Biochemist: The target is a DUF4032 domain-containing protein from a Verrucomicrobiota bacterium, possibly just one domain of it. What is the site like?

Structural biologist: It is a mostly helical surface, with aromatic and aliphatic side chains bordered by glutamates and arginines. Every structure and binding outcome we discuss is computed, not measured.

Biochemist: The target sequence is: MSKAGTPSLTADPNAVFRNSALYREFLLEREEILRHKWYLSEQAGQDVGFEKALLDWIVKHRAAWRCQRENALAKEKTGG

The starting design, a 73-residue minibinder, is: QNYKEILEELLERLEKAAENGKYKAEAKRLAEVLRQLAKLLERPPDEESREDILEYFEFMKEAVEDFIEDAEQ

A model of the two together, with the target as the first chain:
Amino acid sequence: MSKAGTPSLTADPNAVFRNSALYREFLLEREEILRHKWYLSEQAGQDVGFEKALLDWIVKHRAAWRCQRENALAKEKTGG
Amino acid sequence: QNYKEILEELLERLEKAAENGKYKAEAKRLAEVLRQLAKLLERPPDEESREDILEYFEFMKEAVEDFIEDAEQ
């Protein structure tokens, strides 16, 4: 049974933020992957495609990105 | 560890959430990445890359599950 309480979500930015915290992290990373794809495509002189850019990102950059995000989020929680 | 079955279920639920219209663009963005992850998990370049791809999948699984739970309400 679904609930019909949808309008209240748009009136509470904190509720949207809480539910979308992981989505926001997804968007931040997706933006970086797309920026990376653009960079790779400029170097190659042609569109390399999202699959190739995603793999290259995961292999070369994601570990550092994740570490930076974990540090940034930890500082936000502890007030650092 | 049936990552392909989990991915297929998540994609199906995302497609259903997109049909409801409210979060269609968000569902499509998530689904696009999940489809690419499915391809990468099927044929990872090496074991170290496979581990990194799985880590990203675990993050994506959590993000998609939270999204679907909110969208289905």

How do they meet?

Structural biologist: The binder's second helix lies across target Y23, F26, R30, F50, E51, L54 and L55. Its third helix shares target F26 and L54 and reaches L22, E25, E29, I58 and R62.

Biochemist: Each substitution is in the binder, and each design is built on and compared with the best design so far. What happens with E32->S and A63->D together?

Structural biologist: Predicted affinity decreases sharply, and no reliable pose emerges. Binder E32 only grazes target R30, whereas A63, in the third helix, rests against target L22. A carboxylate beside that leucine is a plausible cause, but the substitutions are not separated here.

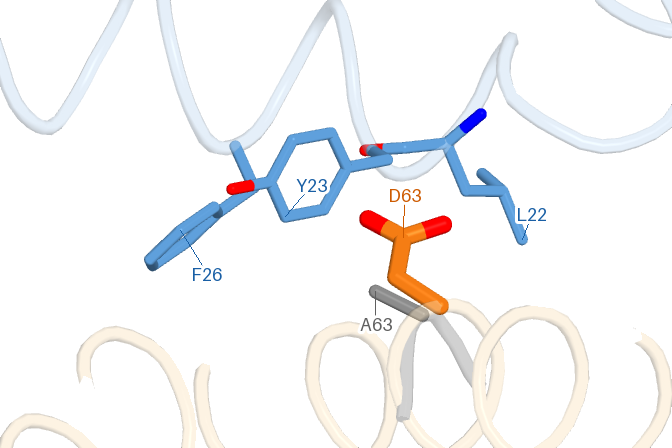
A63->D overlaid on the earlier pose near target L22, Y23 and F26, with the old side chain gray, the new one orange and target residues blue. Only one of the repeated predictions is pictured each time, with dashes for its possible hydrogen bonds; the text counts only contacts that most of the models share.

Biochemist: What about Q73->E?

Structural biologist: Predicted affinity is essentially unchanged. Neither side chain at the binder's C-terminus holds a steady target contact. Binder D70 loses its contact with target N19, at no apparent cost.

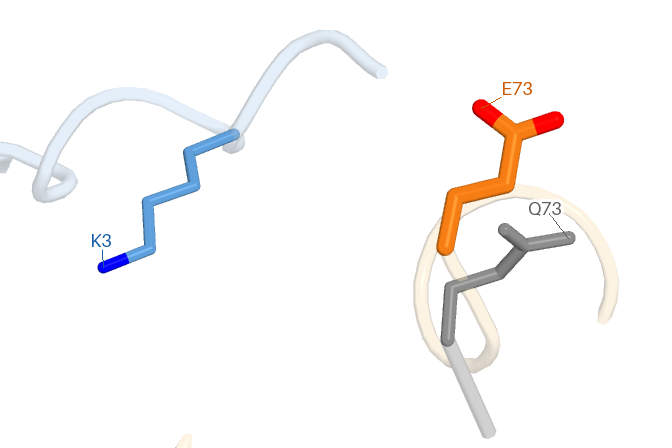
Q73->E with target K3.

Biochemist: And R29->K with E55->Y?

Structural biologist: The pair is predicted to destabilize the complex greatly. Binder R29, in the second helix, hydrogen-bonds to target Y23 and lies against F26 and R30. The design adopts a different pose, with the lysine touching target V59 and hydrogen-bonding to its backbone. Binder E55 only brushes target R62, and the tyrosine finds no lasting partner. Keeping the positive charge is evidently not enough in this pair.

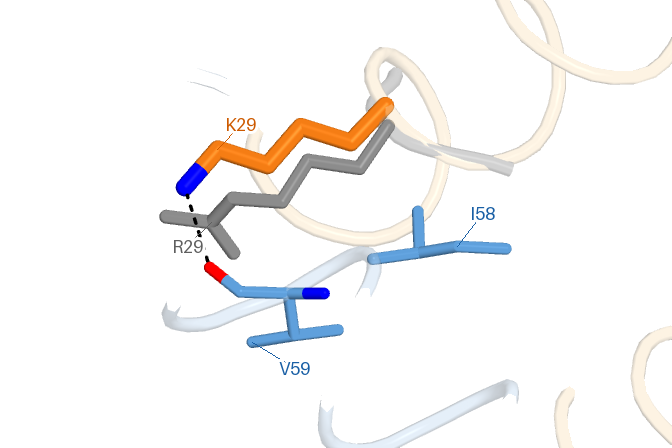
R29->K with target I58 and V59, the old binder overlaid on the new pose.

Biochemist: How does F59->M fare?

Structural biologist: There is a large decrease in predicted affinity, with no dependable pose. Binder F59, in the third helix, presses against target E25 and F26. Methionine is also hydrophobic, so the ring's broad, rigid face is probably what counts.

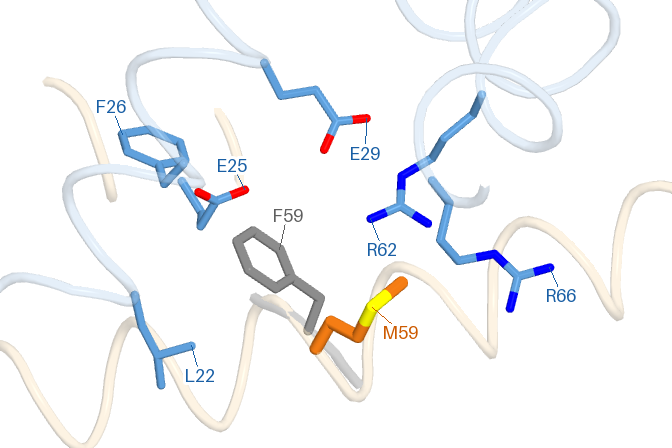
F59->M overlaid on the earlier pose near target L22, E25, F26 and E29.

Biochemist: What does R29->Q do?

Structural biologist: Predicted affinity decreases steeply, and the binder cannot be placed with confidence. Glutamine removes the like-charge pairing with target R30 and can still hydrogen-bond, but it may lack the reach and flat guanidinium group that suit target Y23 and F26.

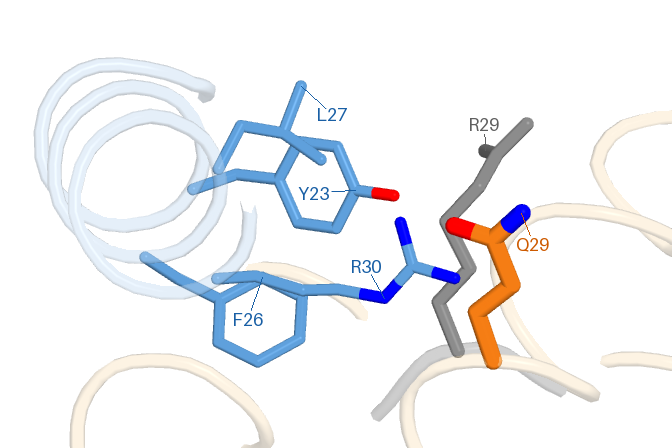
R29->Q overlaid on the earlier pose near target Y23, F26 and R30.

Biochemist: Take I53->T with E72->G.

Structural biologist: These are predicted to destabilize the complex. Binder I53, in the third helix, meets target I58, a contact the smaller, more polar threonine loses. The pose shifts, and binder A63 and D70 leave target L22 and N19. Position 72 has no steady target contact either way, though glycine could loosen the helix end, so both substitutions may contribute.

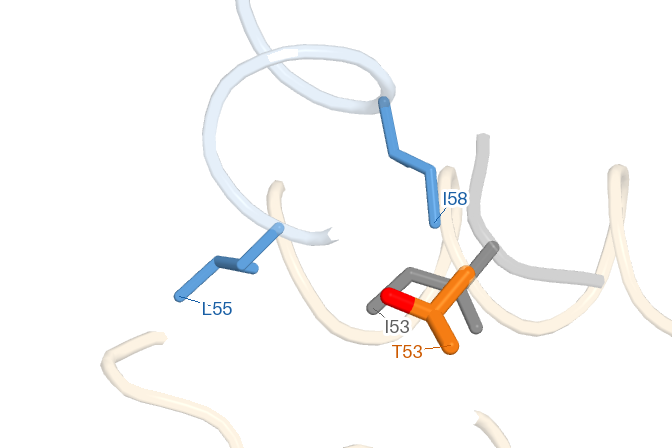
I53->T with target L55 and I58.

Biochemist: What about Y56->D with F59->Q?

Structural biologist: Predicted affinity decreases drastically, leaving no credible pose. Binder Y56 spans target E29, L54, I58 and R62, while F59 covers E25 and F26. Exchanging both rings for smaller polar groups likely strips the third helix of much of its packing surface.

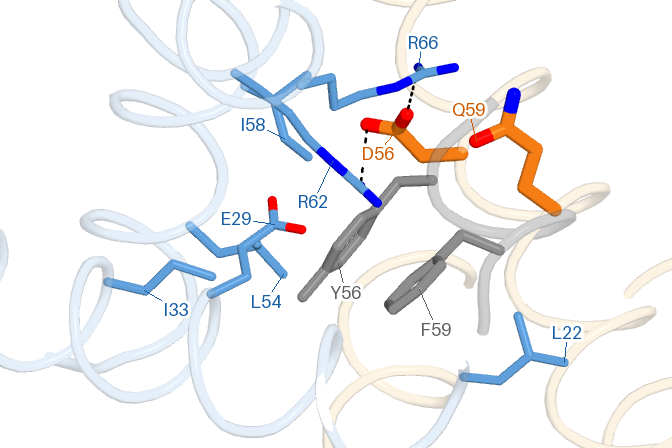
Y56->D and F59->Q with target L22, E29, L54, I58 and R62.

Biochemist: And A63->E?

Structural biologist: It is predicted to destabilize the complex severely. Where alanine sits against target L22, glutamate only skims L22 and F26. The pose shifts: binder Y23 finds target N14, but binder L30 loses target Y23, and F59 loses target E25 and F26. Together with the aspartate design, this suggests that a larger, acidic side chain fits this nonpolar spot poorly.

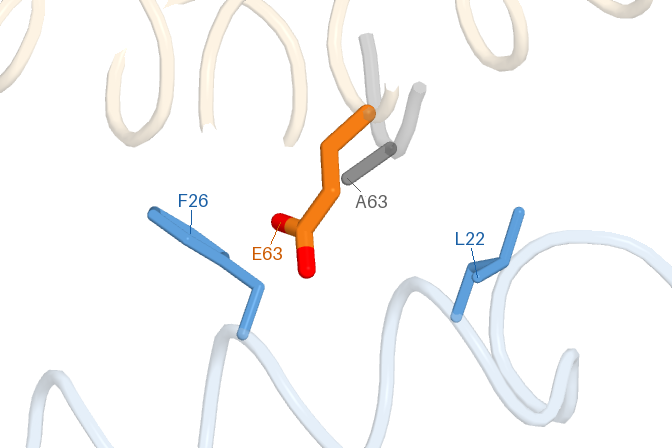
A63->E with target L22 and F26.

Biochemist: How about D66->N?

Structural biologist: Predicted affinity increases, making this the best design so far. Both side chains lie against target L22 from the third helix, and binder Y23 picks up a contact with target V16. Asparagine keeps the shape without the charge, which is probably easier to accommodate beside leucine.

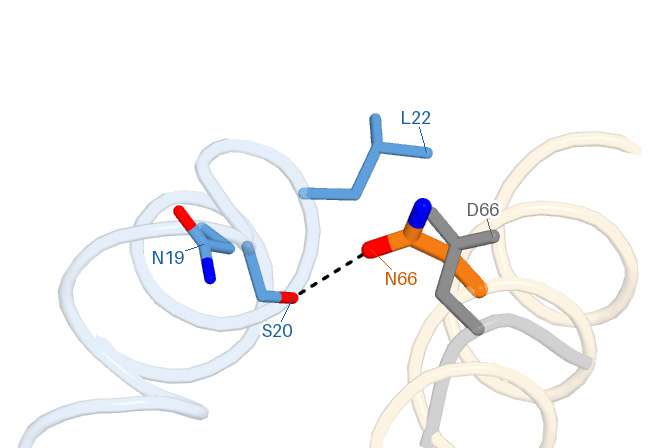
D66->N with target N19, S20 and L22.

Biochemist: With N66 in place, what do V33->F and E47->S do?

Structural biologist: Together they are predicted to stabilize the complex, and both carry forward. Binder V33, in the second helix, touches target F26 and F50; phenylalanine keeps those and extends to target I33 and L54. Binder K39 also gains a salt bridge to target E51, Y56 a hydrogen bond to target E29, and I53 settles against target I58. Position 47 has no steady target contact before or after. Better filling of the hydrophobic patch is the likely explanation, although F33 is not tested alone.

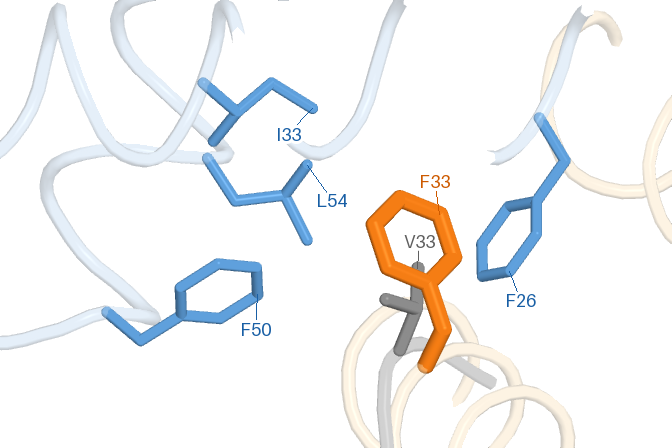
V33->F with target F26, I33, F50 and L54.

Biochemist: What follows from K22->A?

Structural biologist: Predicted affinity holds about level. Neither residue at this loop position engages the target. Binder R29 gives up its contacts with target Y23, F26 and R30, while binder E26 hydrogen-bonds to Y23 and forms a salt bridge with R30, which binder F33 now touches too. The exchange may roughly balance.

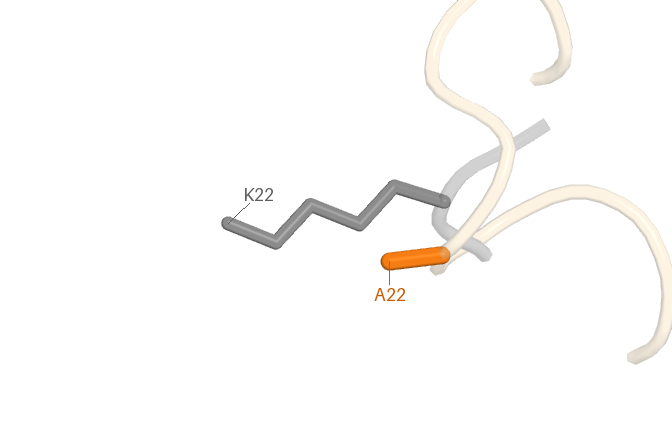
K22->A, the old binder overlaid on the new pose, with no target residue close enough to draw.

Biochemist: And E26->G?

Structural biologist: It is predicted neither to stabilize nor to destabilize the complex appreciably. Binder E26, in the second helix, leans on target F17 and Y23, while glycine hardly reaches the tyrosine. Binder F67 moves against target Y23, perhaps compensating.

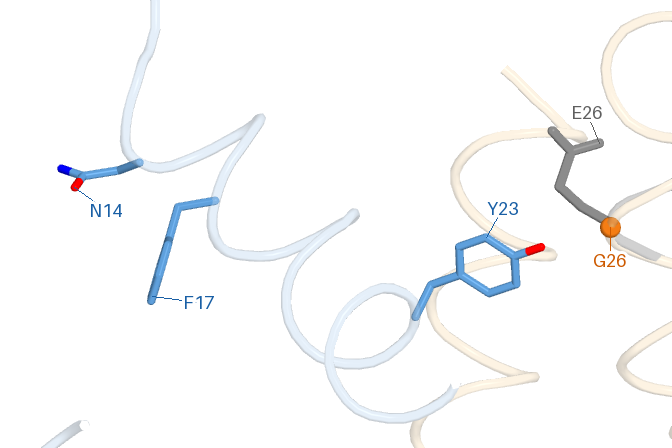
E26->G with target N14, F17 and Y23.

Biochemist: What about Y23->H in the binder's loop?

Structural biologist: There is little change in predicted affinity. Histidine loses the tyrosine's contact with target F17, which therefore seems dispensable. As with K22->A, binder E26 takes over target Y23 and R30 from binder R29, and F33 reaches target R30.

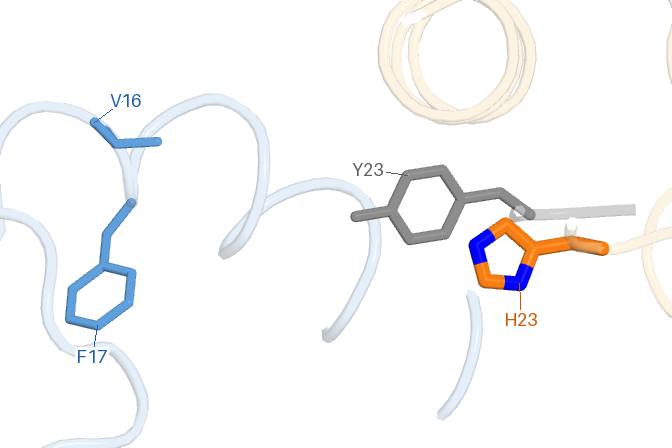
Binder Y23->H with target V16 and F17.

Biochemist: How does E32->F fare?

Structural biologist: Predicted affinity stays much the same. Binder E32 has no steady partner in the best design so far, and phenylalanine reaches target F50. The same handover from binder R29 to E26 appears. The contacts do not explain why the added packing brings no gain.

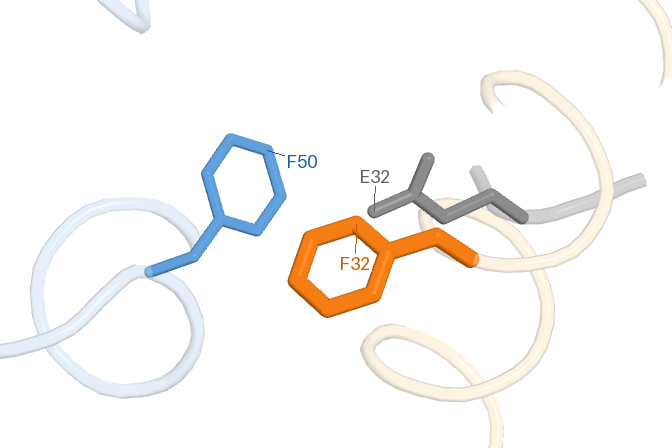
E32->F with target F50.

Biochemist: Consider R29->F with D52->W.

Structural biologist: Predicted affinity decreases. Phenylalanine loses the arginine's hydrogen bond to target Y23 and its packing on F26, and merely grazes target R30. In the third helix, binder D52 brushes target I58, whereas tryptophan rests on target A63. That new contact apparently cannot offset the losses, though the two effects are not separable.

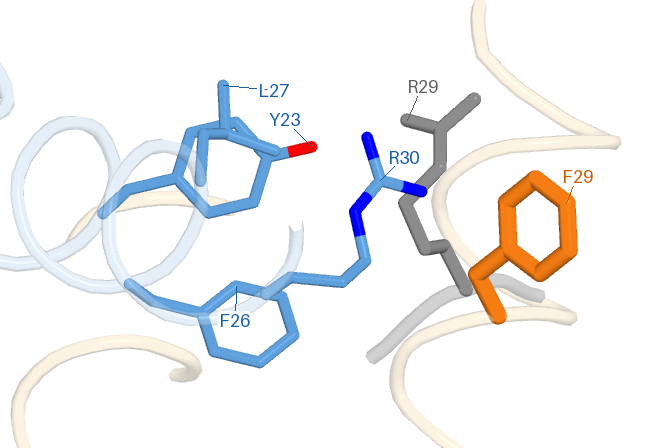
R29->F with target Y23, F26, L27 and R30.

Biochemist: And R29->Q with E51->A?

Structural biologist: This is predicted to destabilize the complex heavily, and no convincing pose forms. Binder E51 has no steady target contact, and R29->Q alone has a similar effect in the starting design. Losing the arginine beside target Y23 and F26 is therefore the likelier cause.

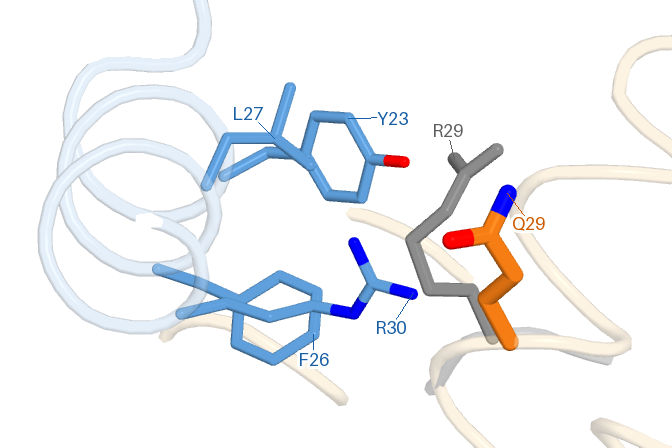
R29->Q overlaid on the earlier pose near target Y23, F26, L27 and R30.

Biochemist: What does Y56->D do by itself?

Structural biologist: It brings a large decrease in predicted affinity. The tyrosine hydrogen-bonds to target E29 and packs against E29, I33, I58 and R62. Aspartate still touches I58 and forms a salt bridge with R62, but loses I33 and puts negative charge near E29. Binder I53 slides from target I58 to L55, and F59 loses target F26. The salt bridge seems a poor trade for the ring and its hydroxyl.

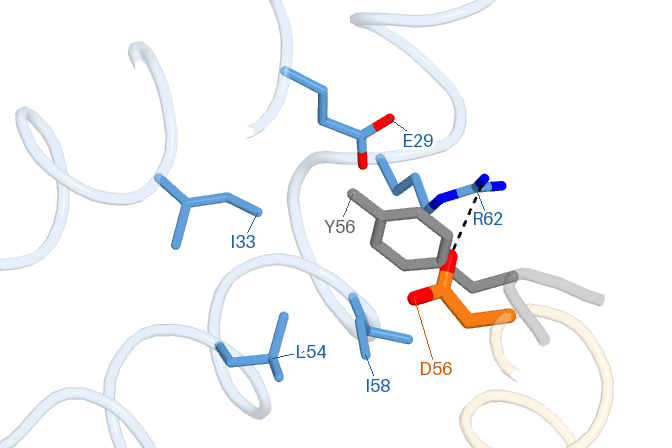
Y56->D with target E29, I33, L54, I58 and R62.

Biochemist: What about E26->I with L30->V?

Structural biologist: Predicted affinity decreases sharply, with no trustworthy pose. Binder E26 contacts target F17 and Y23, and L30 lies against target Y23 and F26. Since glycine is tolerated at 26, shortening L30 is a reasonable suspect. However, isoleucine could crowd that spot, and both new residues are beta-branched, which suits a helix less well.

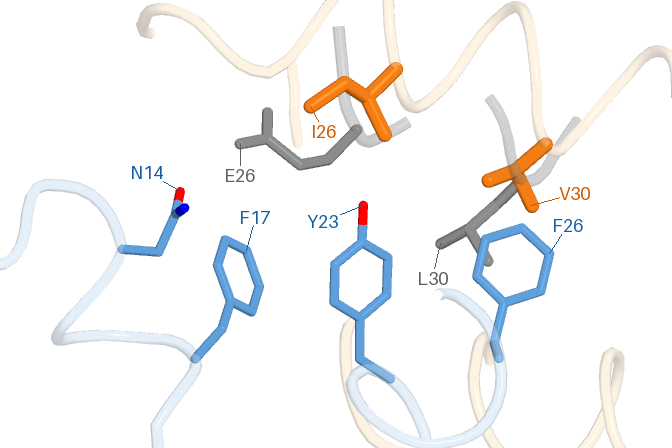
E26->I and L30->V overlaid on the earlier pose near target F17, Y23 and F26.

Biochemist: Which design is best overall?

Structural biologist: The one carrying D66->N, V33->F and E47->S. Its predicted affinity is higher than the starting design's, and its modelled interface is confident, with binder N66 hydrogen-bonding to target S20.

Its sequence is: QNYKEILEELLERLEKAAENGKYKAEAKRLAEFLRQLAKLLERPPDSESREDILEYFEFMKEAVENFIEDAEQ

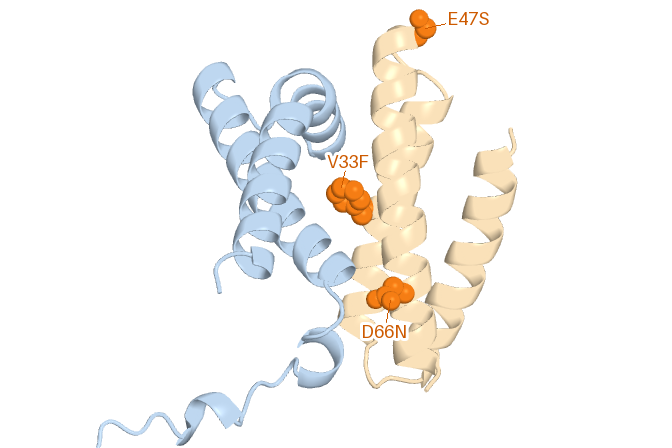
The whole final complex, with the target pale blue, the binder pale orange and side chains that differ from the start as orange spheres.

Biochemist: So what does this target want from a binder?

Structural biologist: The predictions favor hydrophobic cover around target F26, supplied by binder L30, F33, F59 and M60, with F33 extending toward target I33, F50 and L54. Binder L40 and I53 continue that cover over target L55 and I58, and K39 pairs with target E51.

They favor tyrosine at binder 56, combining packing with a hydrogen bond to target E29. They also favor arginine at 29: every design replacing it has lower predicted affinity, even though its contacts vary between models. Beside target L22, the preference is for small, uncharged residues, alanine at 63 and asparagine at 66.

Binder positions 22, 23, 26, 32 and 73 each tolerate a substitution without a predicted gain. The things to avoid are acidic side chains at 56 and 63, giving up the ring at 59 and, less certainly, shortening the hydrophobic side chains at 30 and 53.